Side-chain changes in a nanobody against a Winkia DUF4253 protein

This site on the DUF4253 domain-containing protein from Winkia poses a problem of mixed chemistry. Its strands and neighboring loops expose aromatic rings among arginines and carboxylates, so a binder has to cover nonpolar surface while accommodating charges that are costly to strip of water. The binder here is a 118-residue nanobody. All structures are computed, and every statement about binding is a prediction drawn from a modeled interface, with nothing measured.

Target sequence: MTAKIANEEPRLYGERGWTQGRVKELIVGRTRTRPFCIGSDDYLPFFDMEADTAYELALEVPKSQFEDRQNYSPTFLQMVTAAQAHPEQVRLDGYMIGPARSDERVTIEALTWILSPNDPPVRPHESPWEWLKEELFGDQQITTPDEIAPVCAHNGLGGWWLWWD

Starting nanobody: EVQLVESGGGLVQPGGSLRLSCTASGMPAGKSVMGWYRQAPGNQRELAATITSSKITSYADSVKGRFTISRDKNTVYLQMNSLKPEDTAVYYCHLQLDDVYGDYGEYWGQGTQVTVSS

Numbering runs sequentially along each chain and follows no antibody scheme. In the starting model, CDR1 lies against target Phe36, Phe47 and Trp161, CDR2 meets target Tyr43 and Tyr95, and CDR3 reaches from target Arg32 and Arg34 across to Val151. Each variant is made from, and compared with, the parent sequence, meaning the best design so far.

1. Variant Lys31Ile/Ser32Val is predicted to be a compromised binder. In CDR1, Lys31 forms a salt bridge with target Glu109 and hydrogen bonds to the target backbone at Phe46 and Gly94. Isoleucine offers only nonpolar contact, with target Phe47 and Trp161, while binder position 32 contributes little either way. The salt bridge from binder Lys55 to target Asp165 also disappears. Lost polar pairing may be the cost, but neither change is isolated.

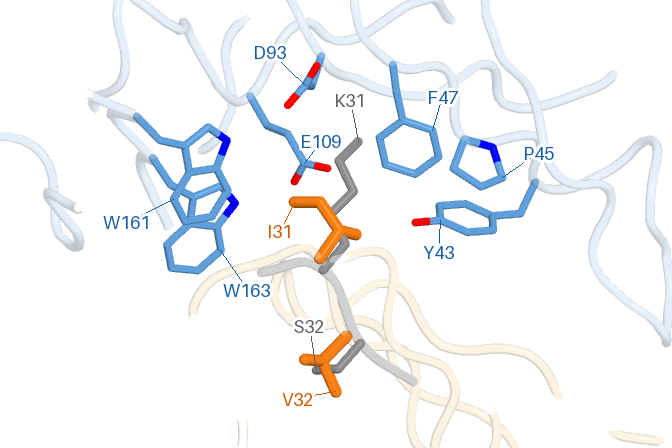
Lys31Ile/Ser32Val near target Phe47, Glu109 and Trp161, with old side chains gray, new ones orange and target residues blue. Here and below, any dashes link polar atoms that lie close in one sampled model; the text counts only contacts that most of the models share.

2. Relative to the parent sequence, Tyr104Asp is predicted to strongly disfavor complex formation. The CDR3 tyrosine rests against target Arg34, and with aspartate there the nanobody cannot be placed reliably. A carboxylate beside arginine looks attractive on paper, but the ring's reach and flat face may matter more than complementary charge.

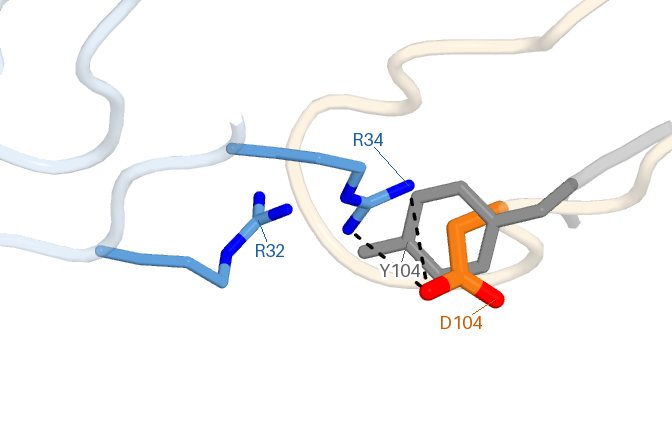
Tyr104Asp beside target Arg32 and Arg34.

3. Carrying Ser54Leu/Ser58Leu, the binder is expected to interact far more weakly than the parent sequence. Both CDR2 serines make hydrogen bonds, Ser54 to target Glu109 and Ser58 to the backbone of target Ile38. Leucines remove the hydroxyls and add bulk. No dependable binding geometry emerges, so the loss cannot be traced to either position.

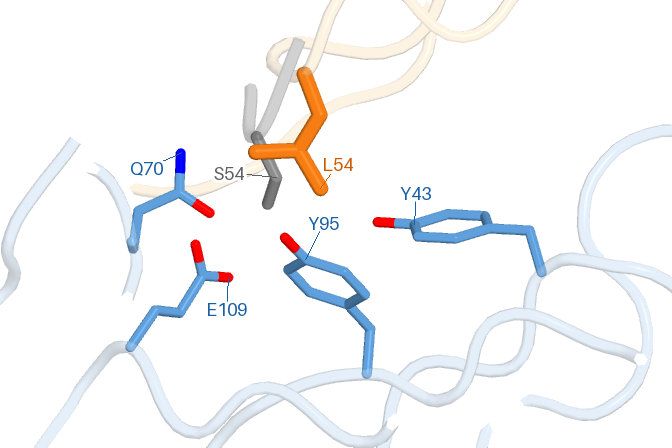
Ser54Leu among target Tyr43, Gln70, Tyr95 and Glu109.

4. Variant Lys31Val/Ser58Gly behaves in the model as an improved binder. Val31 keeps the packing against target Phe36 and Phe47 but gives up the lysine's salt bridge and hydrogen bonds. Gly58 loses the bond to target Ile38 and only grazes target Asp41. These contacts do not explain the gain, although avoiding burial of a charge or freeing the CDR2 backbone might. Both changes pass into the parent sequence.

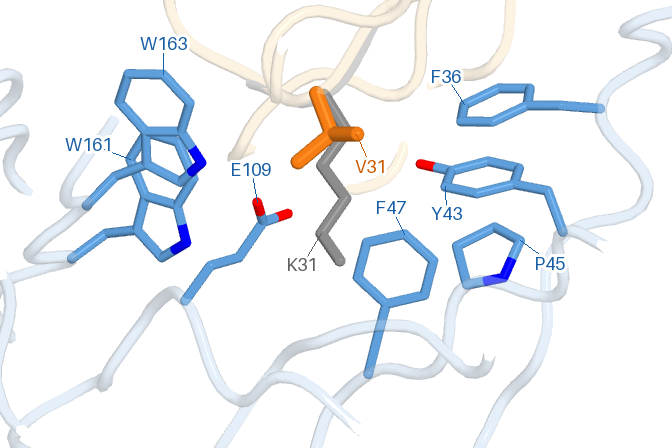
Lys31Val near target Phe36, Phe47 and Glu109.

5. Gly58Ser/Val100Pro is predicted to disfavor association relative to the parent sequence. The restored Ser58 finds no stable partner. In CDR3, Pro100 keeps contact with target Trp161 and gains a backbone hydrogen bond to target Arg32, but loses the valine's packing on target Val151. New contacts from binder Tyr101 to target Thr112 and Ile114 apparently do not compensate, and either change could be responsible.

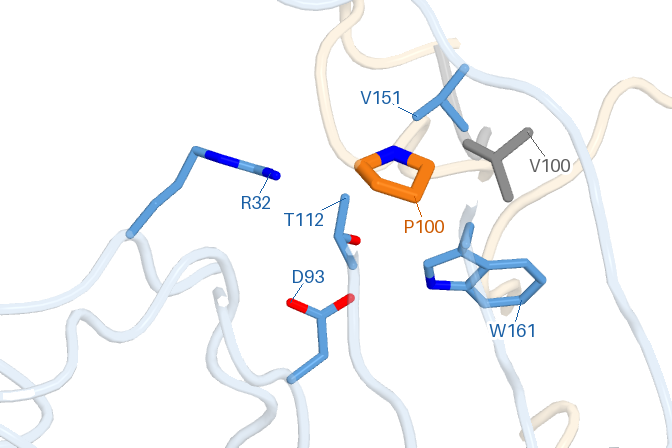
Val100Pro near target Arg32, Val151 and Trp161, with the old binder laid onto the new pose.

6. With Val31Arg/Lys55Arg, the modeled interaction is stronger than that of the parent sequence. Arg31 recovers the salt bridge to target Glu109 and the hydrogen bonds to the backbone of Phe46 and Gly94, and it packs broadly against the target, including Phe47, Asp93 and Trp161. A flat guanidinium with several donors plausibly suits this mix of rings and oxygens. Arg55 simply preserves the bridge to target Asp165, so the contacts point toward position 31 without isolating it. Both arginines are carried forward.

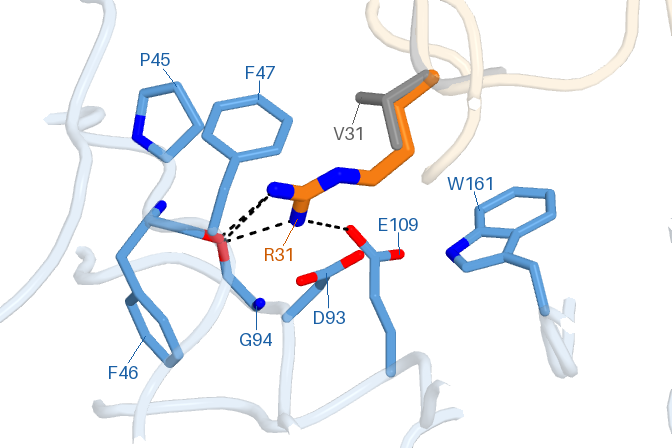
Val31Arg among target Phe46, Phe47, Gly94, Glu109 and Trp161.

7. Variant Gln96Lys/Val100Tyr is predicted to be a severely compromised binder. Gln96 in CDR3 lies against target Phe36 and Cys37 and hydrogen bonds to the latter's backbone, whereas lysine hardly reaches Cys37. Tyr100 gains hydrogen bonds to target Arg32 and Asp48 but leaves Trp161. Binder Arg31 also loses some packing, and binder Asp98 loses its bridge to target Arg32, suggesting that the disturbance spreads beyond the changed residues.

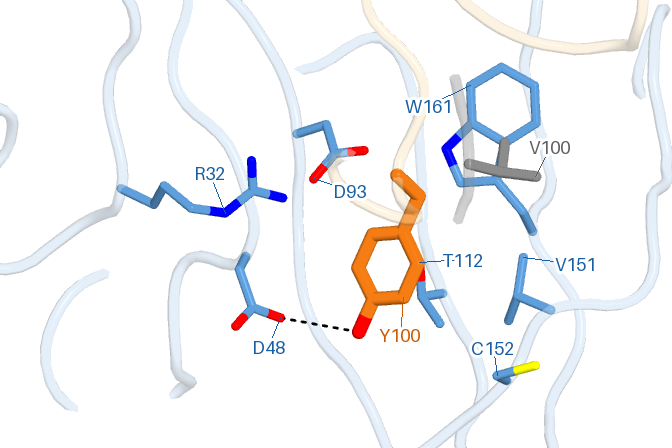
Val100Tyr near target Arg32, Asp48, Val151 and Trp161.

8. Relative to the parent sequence, Arg31Ser seems in the model to disfavor complex formation. Serine touches only target Phe47, giving up the salt bridge to Glu109, the bonds to the target backbone and the contact with Trp161. Because this change comes alone, it supports a contribution from the arginine itself, probably through both reach and charge.

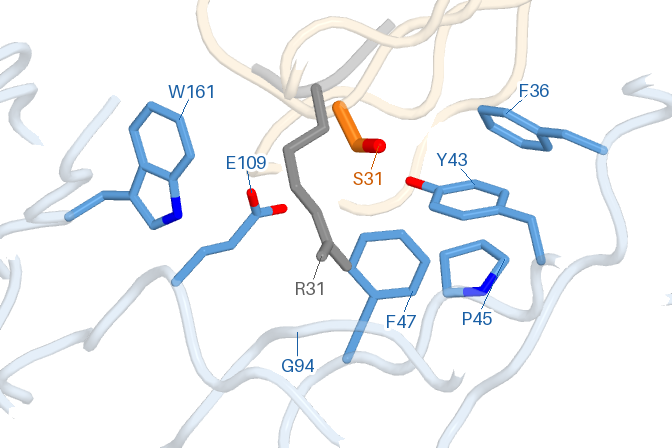
Arg31Ser near target Phe47, Gly94, Glu109 and Trp161.

9. Carrying Ser53Asn/Val100Gly, the binder has a much weaker predicted interaction than the parent sequence. Asn53 in CDR2 settles against target Trp163, which serine only brushes. Gly100, however, has no side chain to cover target Val151 and Trp161. Uncovering that patch and loosening CDR3 is the likelier cause, though the asparagine may share in it.

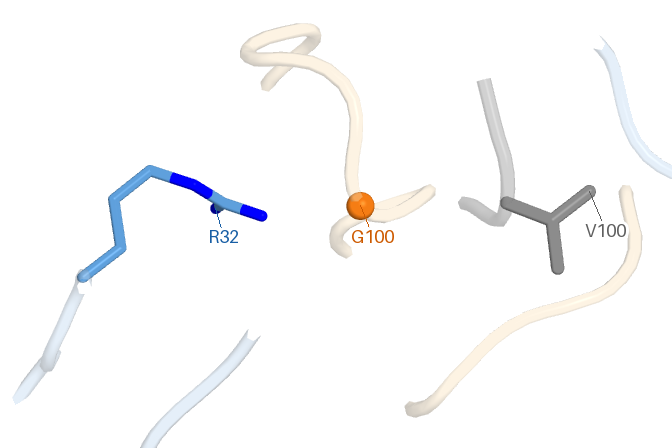
Val100Gly beside target Arg32, with the old binder laid onto the new pose.

10. Variant Asp98Gly is computed to be a greatly impaired binder. In the parent sequence, this CDR3 aspartate pairs with target Arg32 and packs against Phe36 and Phe47. Glycine holds none of these contacts, and binder Val100 also slips off target Val151. The aspartate probably both answers the target's positive charge and helps position the loop.

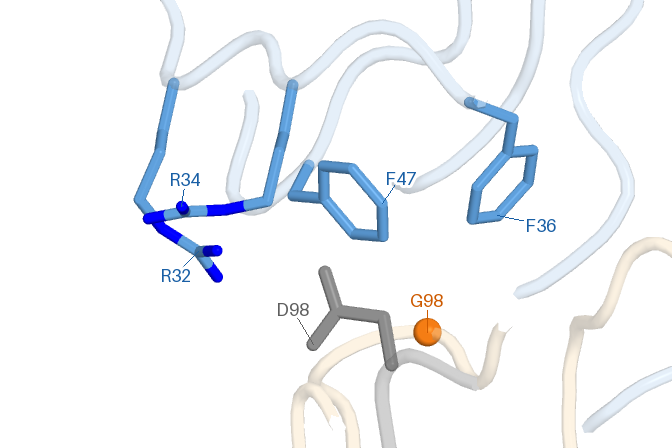
Asp98Gly among target Arg32, Arg34, Phe36 and Phe47.

11. Arg31His/Val100Phe is expected to disfavor binding relative to the parent sequence. His31 hydrogen bonds to target Tyr43, Glu109 and the Gly94 backbone, but lacks the salt bridge and the contact with Trp161. Phe100 retains the valine's partners and adds target Thr112, and CDR3 gains further hydrogen bonds. One reading is that these additions cannot repay replacing arginine with a shorter, mostly neutral residue, but the phenylalanine may carry its own cost.

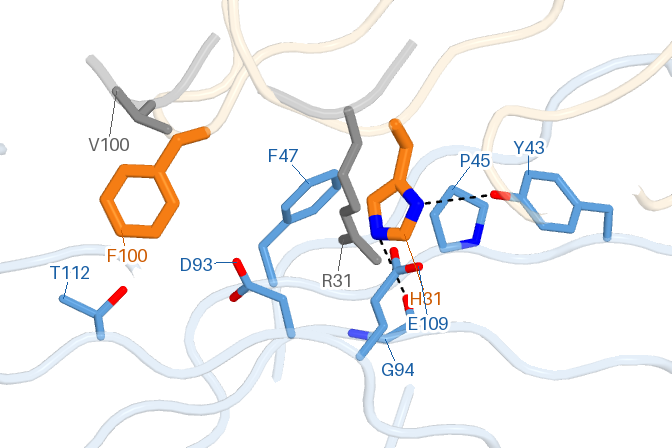
Arg31His/Val100Phe near target Tyr43, Gly94, Glu109 and Thr112.

12. With Arg31Asn/Ser53Trp, the modeled interaction is far weaker than that of the parent sequence. Asn31 touches target Phe36 and Phe47 but reproduces none of the arginine's polar bonds. Trp53 lies against target Trp163, and binder Lys73 gains a salt bridge to target Glu147. The drop exceeds that for Arg31Ser, so either asparagine fits less well than serine or the bulky tryptophan adds a penalty.

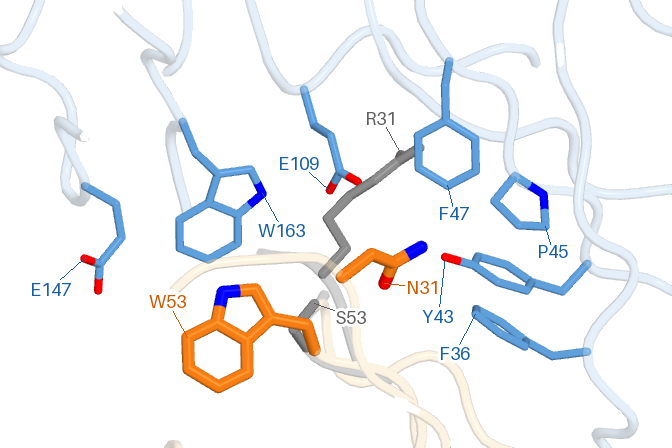
Arg31Asn/Ser53Trp near target Phe36, Phe47, Glu109 and Trp163.

13. Variant Ile56Trp/Tyr104Asn behaves in the model as a much poorer binder. Ile56 in CDR2 fits against target Tyr43, Tyr95 and Ile97, and the larger tryptophan loses Tyr95. Asn104 gives up the tyrosine's packing on target Arg34 and Phe36. The nanobody shifts, and its Gln96, Asp98 and Val100 each lose a contact. With separate patches altered together, the damage cannot be apportioned.

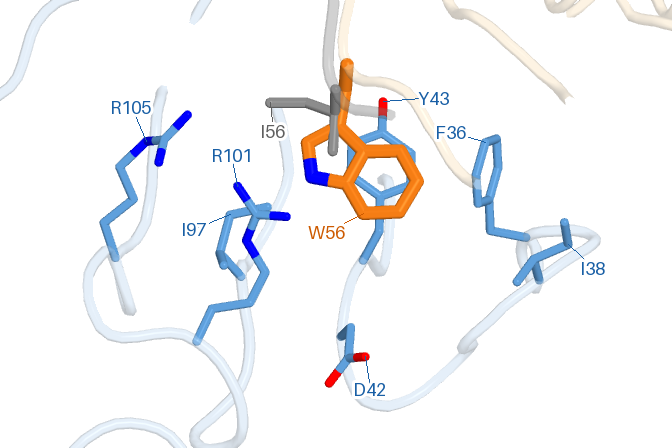
Ile56Trp near target Ile38, Tyr43 and Ile97.

14. Relative to the parent sequence, Thr52Phe/Ser54Met is predicted to disfavor complex formation sharply. Binder Thr52 rests on target Tyr43, while binder Ser54 sits against target Tyr95 and hydrogen bonds to Gln70 and Glu109. The variant has no trustworthy placement from which to read new contacts. Crowding of this part of CDR2 and loss of the serine's bonds are both plausible.

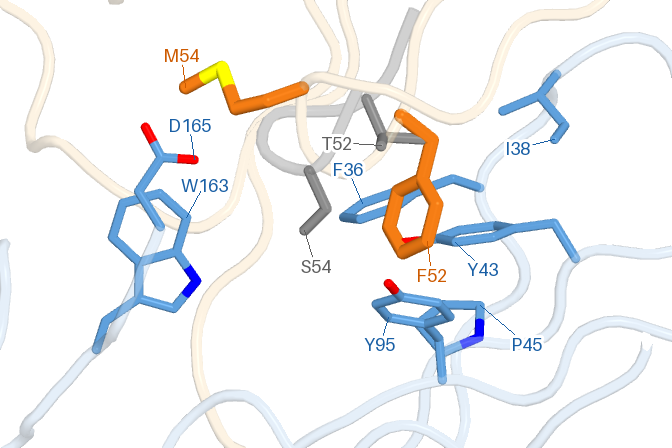
Thr52Phe/Ser54Met laid onto the earlier design's pose, near target Tyr43, Tyr95 and Trp163.

15. Carrying Ser54Val, the binder is expected to hold the target far more weakly than the parent sequence does. Valine cannot replace the hydroxyl's bonds to target Gln70 and Glu109, and again the model settles on no reliable arrangement. That so modest a change suffices suggests a need for a small polar residue here, consistent with the leucine and methionine variants.

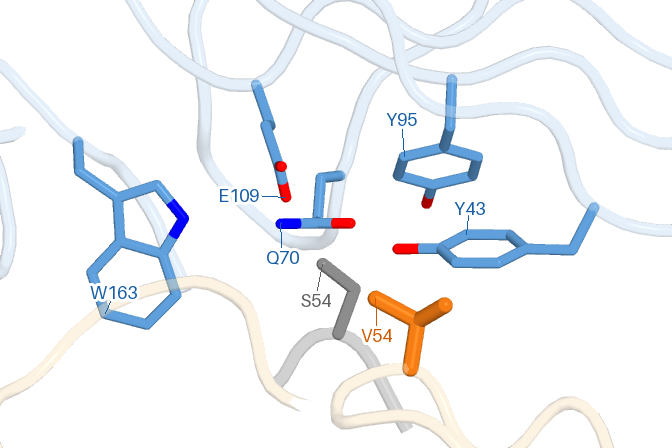
Ser54Val among target Gln70, Tyr95 and Glu109.

16. Variant Tyr101Asn is predicted to be an improved binder. The CDR3 tyrosine merely leans on target Cys152, whereas asparagine keeps that contact and adds a hydrogen bond to the cysteine's backbone. A short amide seems better matched to this stretch of main chain than a large ring. Asn101 joins the parent sequence.

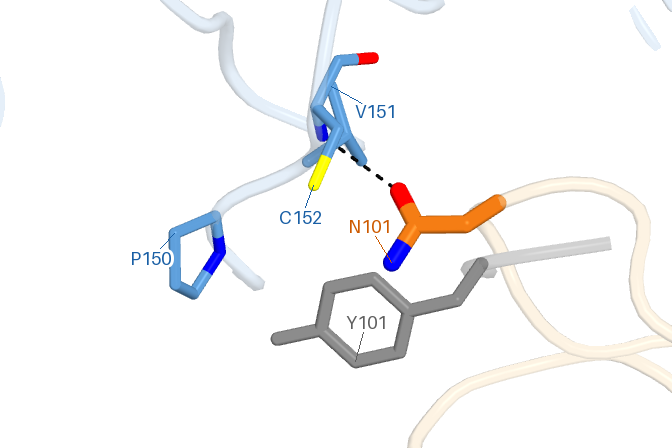
Tyr101Asn beside target Pro150, Val151 and Cys152.

17. Compared with the parent sequence, Gly30Lys is computed to strongly disfavor association. This CDR1 position only skims target Trp161 with either residue, but binder Ala29 now loses its packing on that tryptophan, and binder Ser54 loses target Tyr95. The effect looks indirect: glycine may allow a loop conformation that lysine cannot easily adopt.

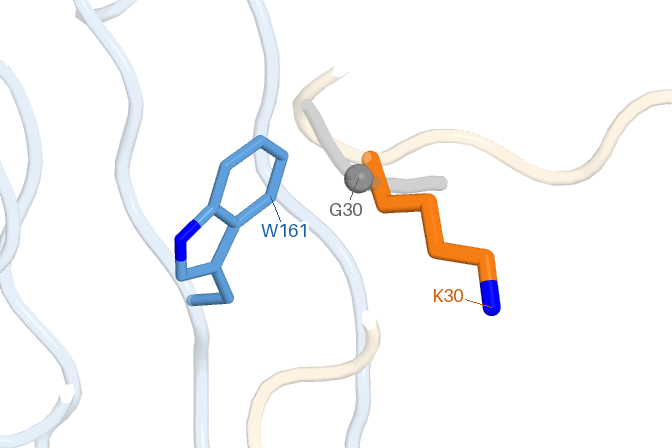
Gly30Lys beside target Trp161.

18. With Val33Ile/Val100Phe, the predicted interaction is weaker than that of the parent sequence. Ile33 in CDR1 meets target Phe36 as valine does, and Phe100 adds target Ala149 while keeping Val151 and Trp161. The contacts offer no clear explanation, though the extra bulk may fit less comfortably.

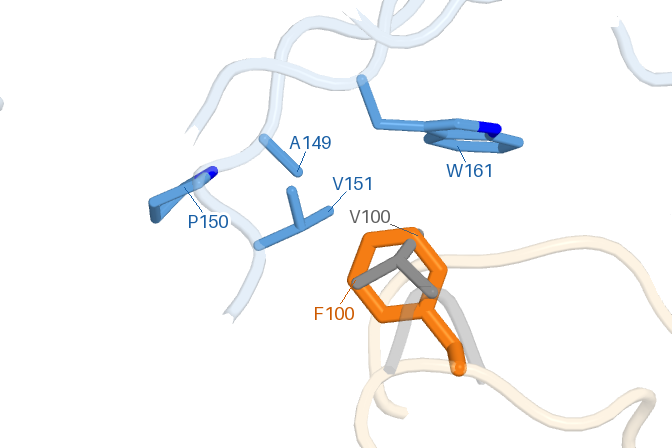
Val100Phe near target Ala149, Val151 and Trp161.

The best design overall is variant 16, which differs from the start by Lys31Arg/Lys55Arg/Ser58Gly/Tyr101Asn. It is predicted to bind far better than the starting nanobody, and its interface is modeled with confidence.

Final nanobody: EVQLVESGGGLVQPGGSLRLSCTASGMPAGRSVMGWYRQAPGNQRELAATITSSRITGYADSVKGRFTISRDKNTVYLQMNSLKPEDTAVYYCHLQLDDVNGDYGEYWGQGTQVTVSS

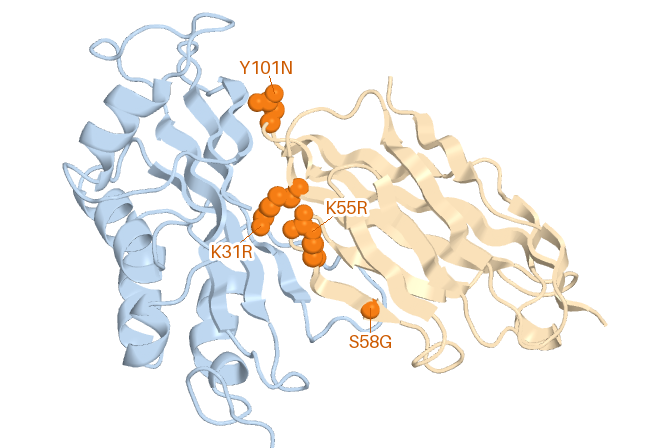
The final complex, with the target pale blue, the binder pale orange and side chains that differ from the start as orange spheres.

For this target, the predictions favor well-placed polar groups surrounded by compact nonpolar packing. In CDR1 they favor arginine at 31, long enough to reach target Glu109 and nearby backbone oxygens while lying against aromatic rings, with glycine kept at 30. In CDR2 they favor a small hydroxyl at 54, also directed at target Glu109. The best design keeps Thr52 and Ile56 against the target's tyrosine patch and carries Arg55 and Gly58, although none of these is tested alone.

In CDR3 the predictions favor aspartate at 98 by the target's arginines, asparagine at 101 for the backbone of target Cys152, and tyrosine at 104 against target Arg34. Binder Gln96 and Val100 are reasonable to retain, with the caveat that their replacements always come with another change. The changes to avoid are nonpolar substitutions at 54, shortening of Arg31, Asp98 or Tyr104, and lysine at 30. Adding large rings simply to gain contact also deserves caution, since every variant here that introduces one is predicted to bind less well.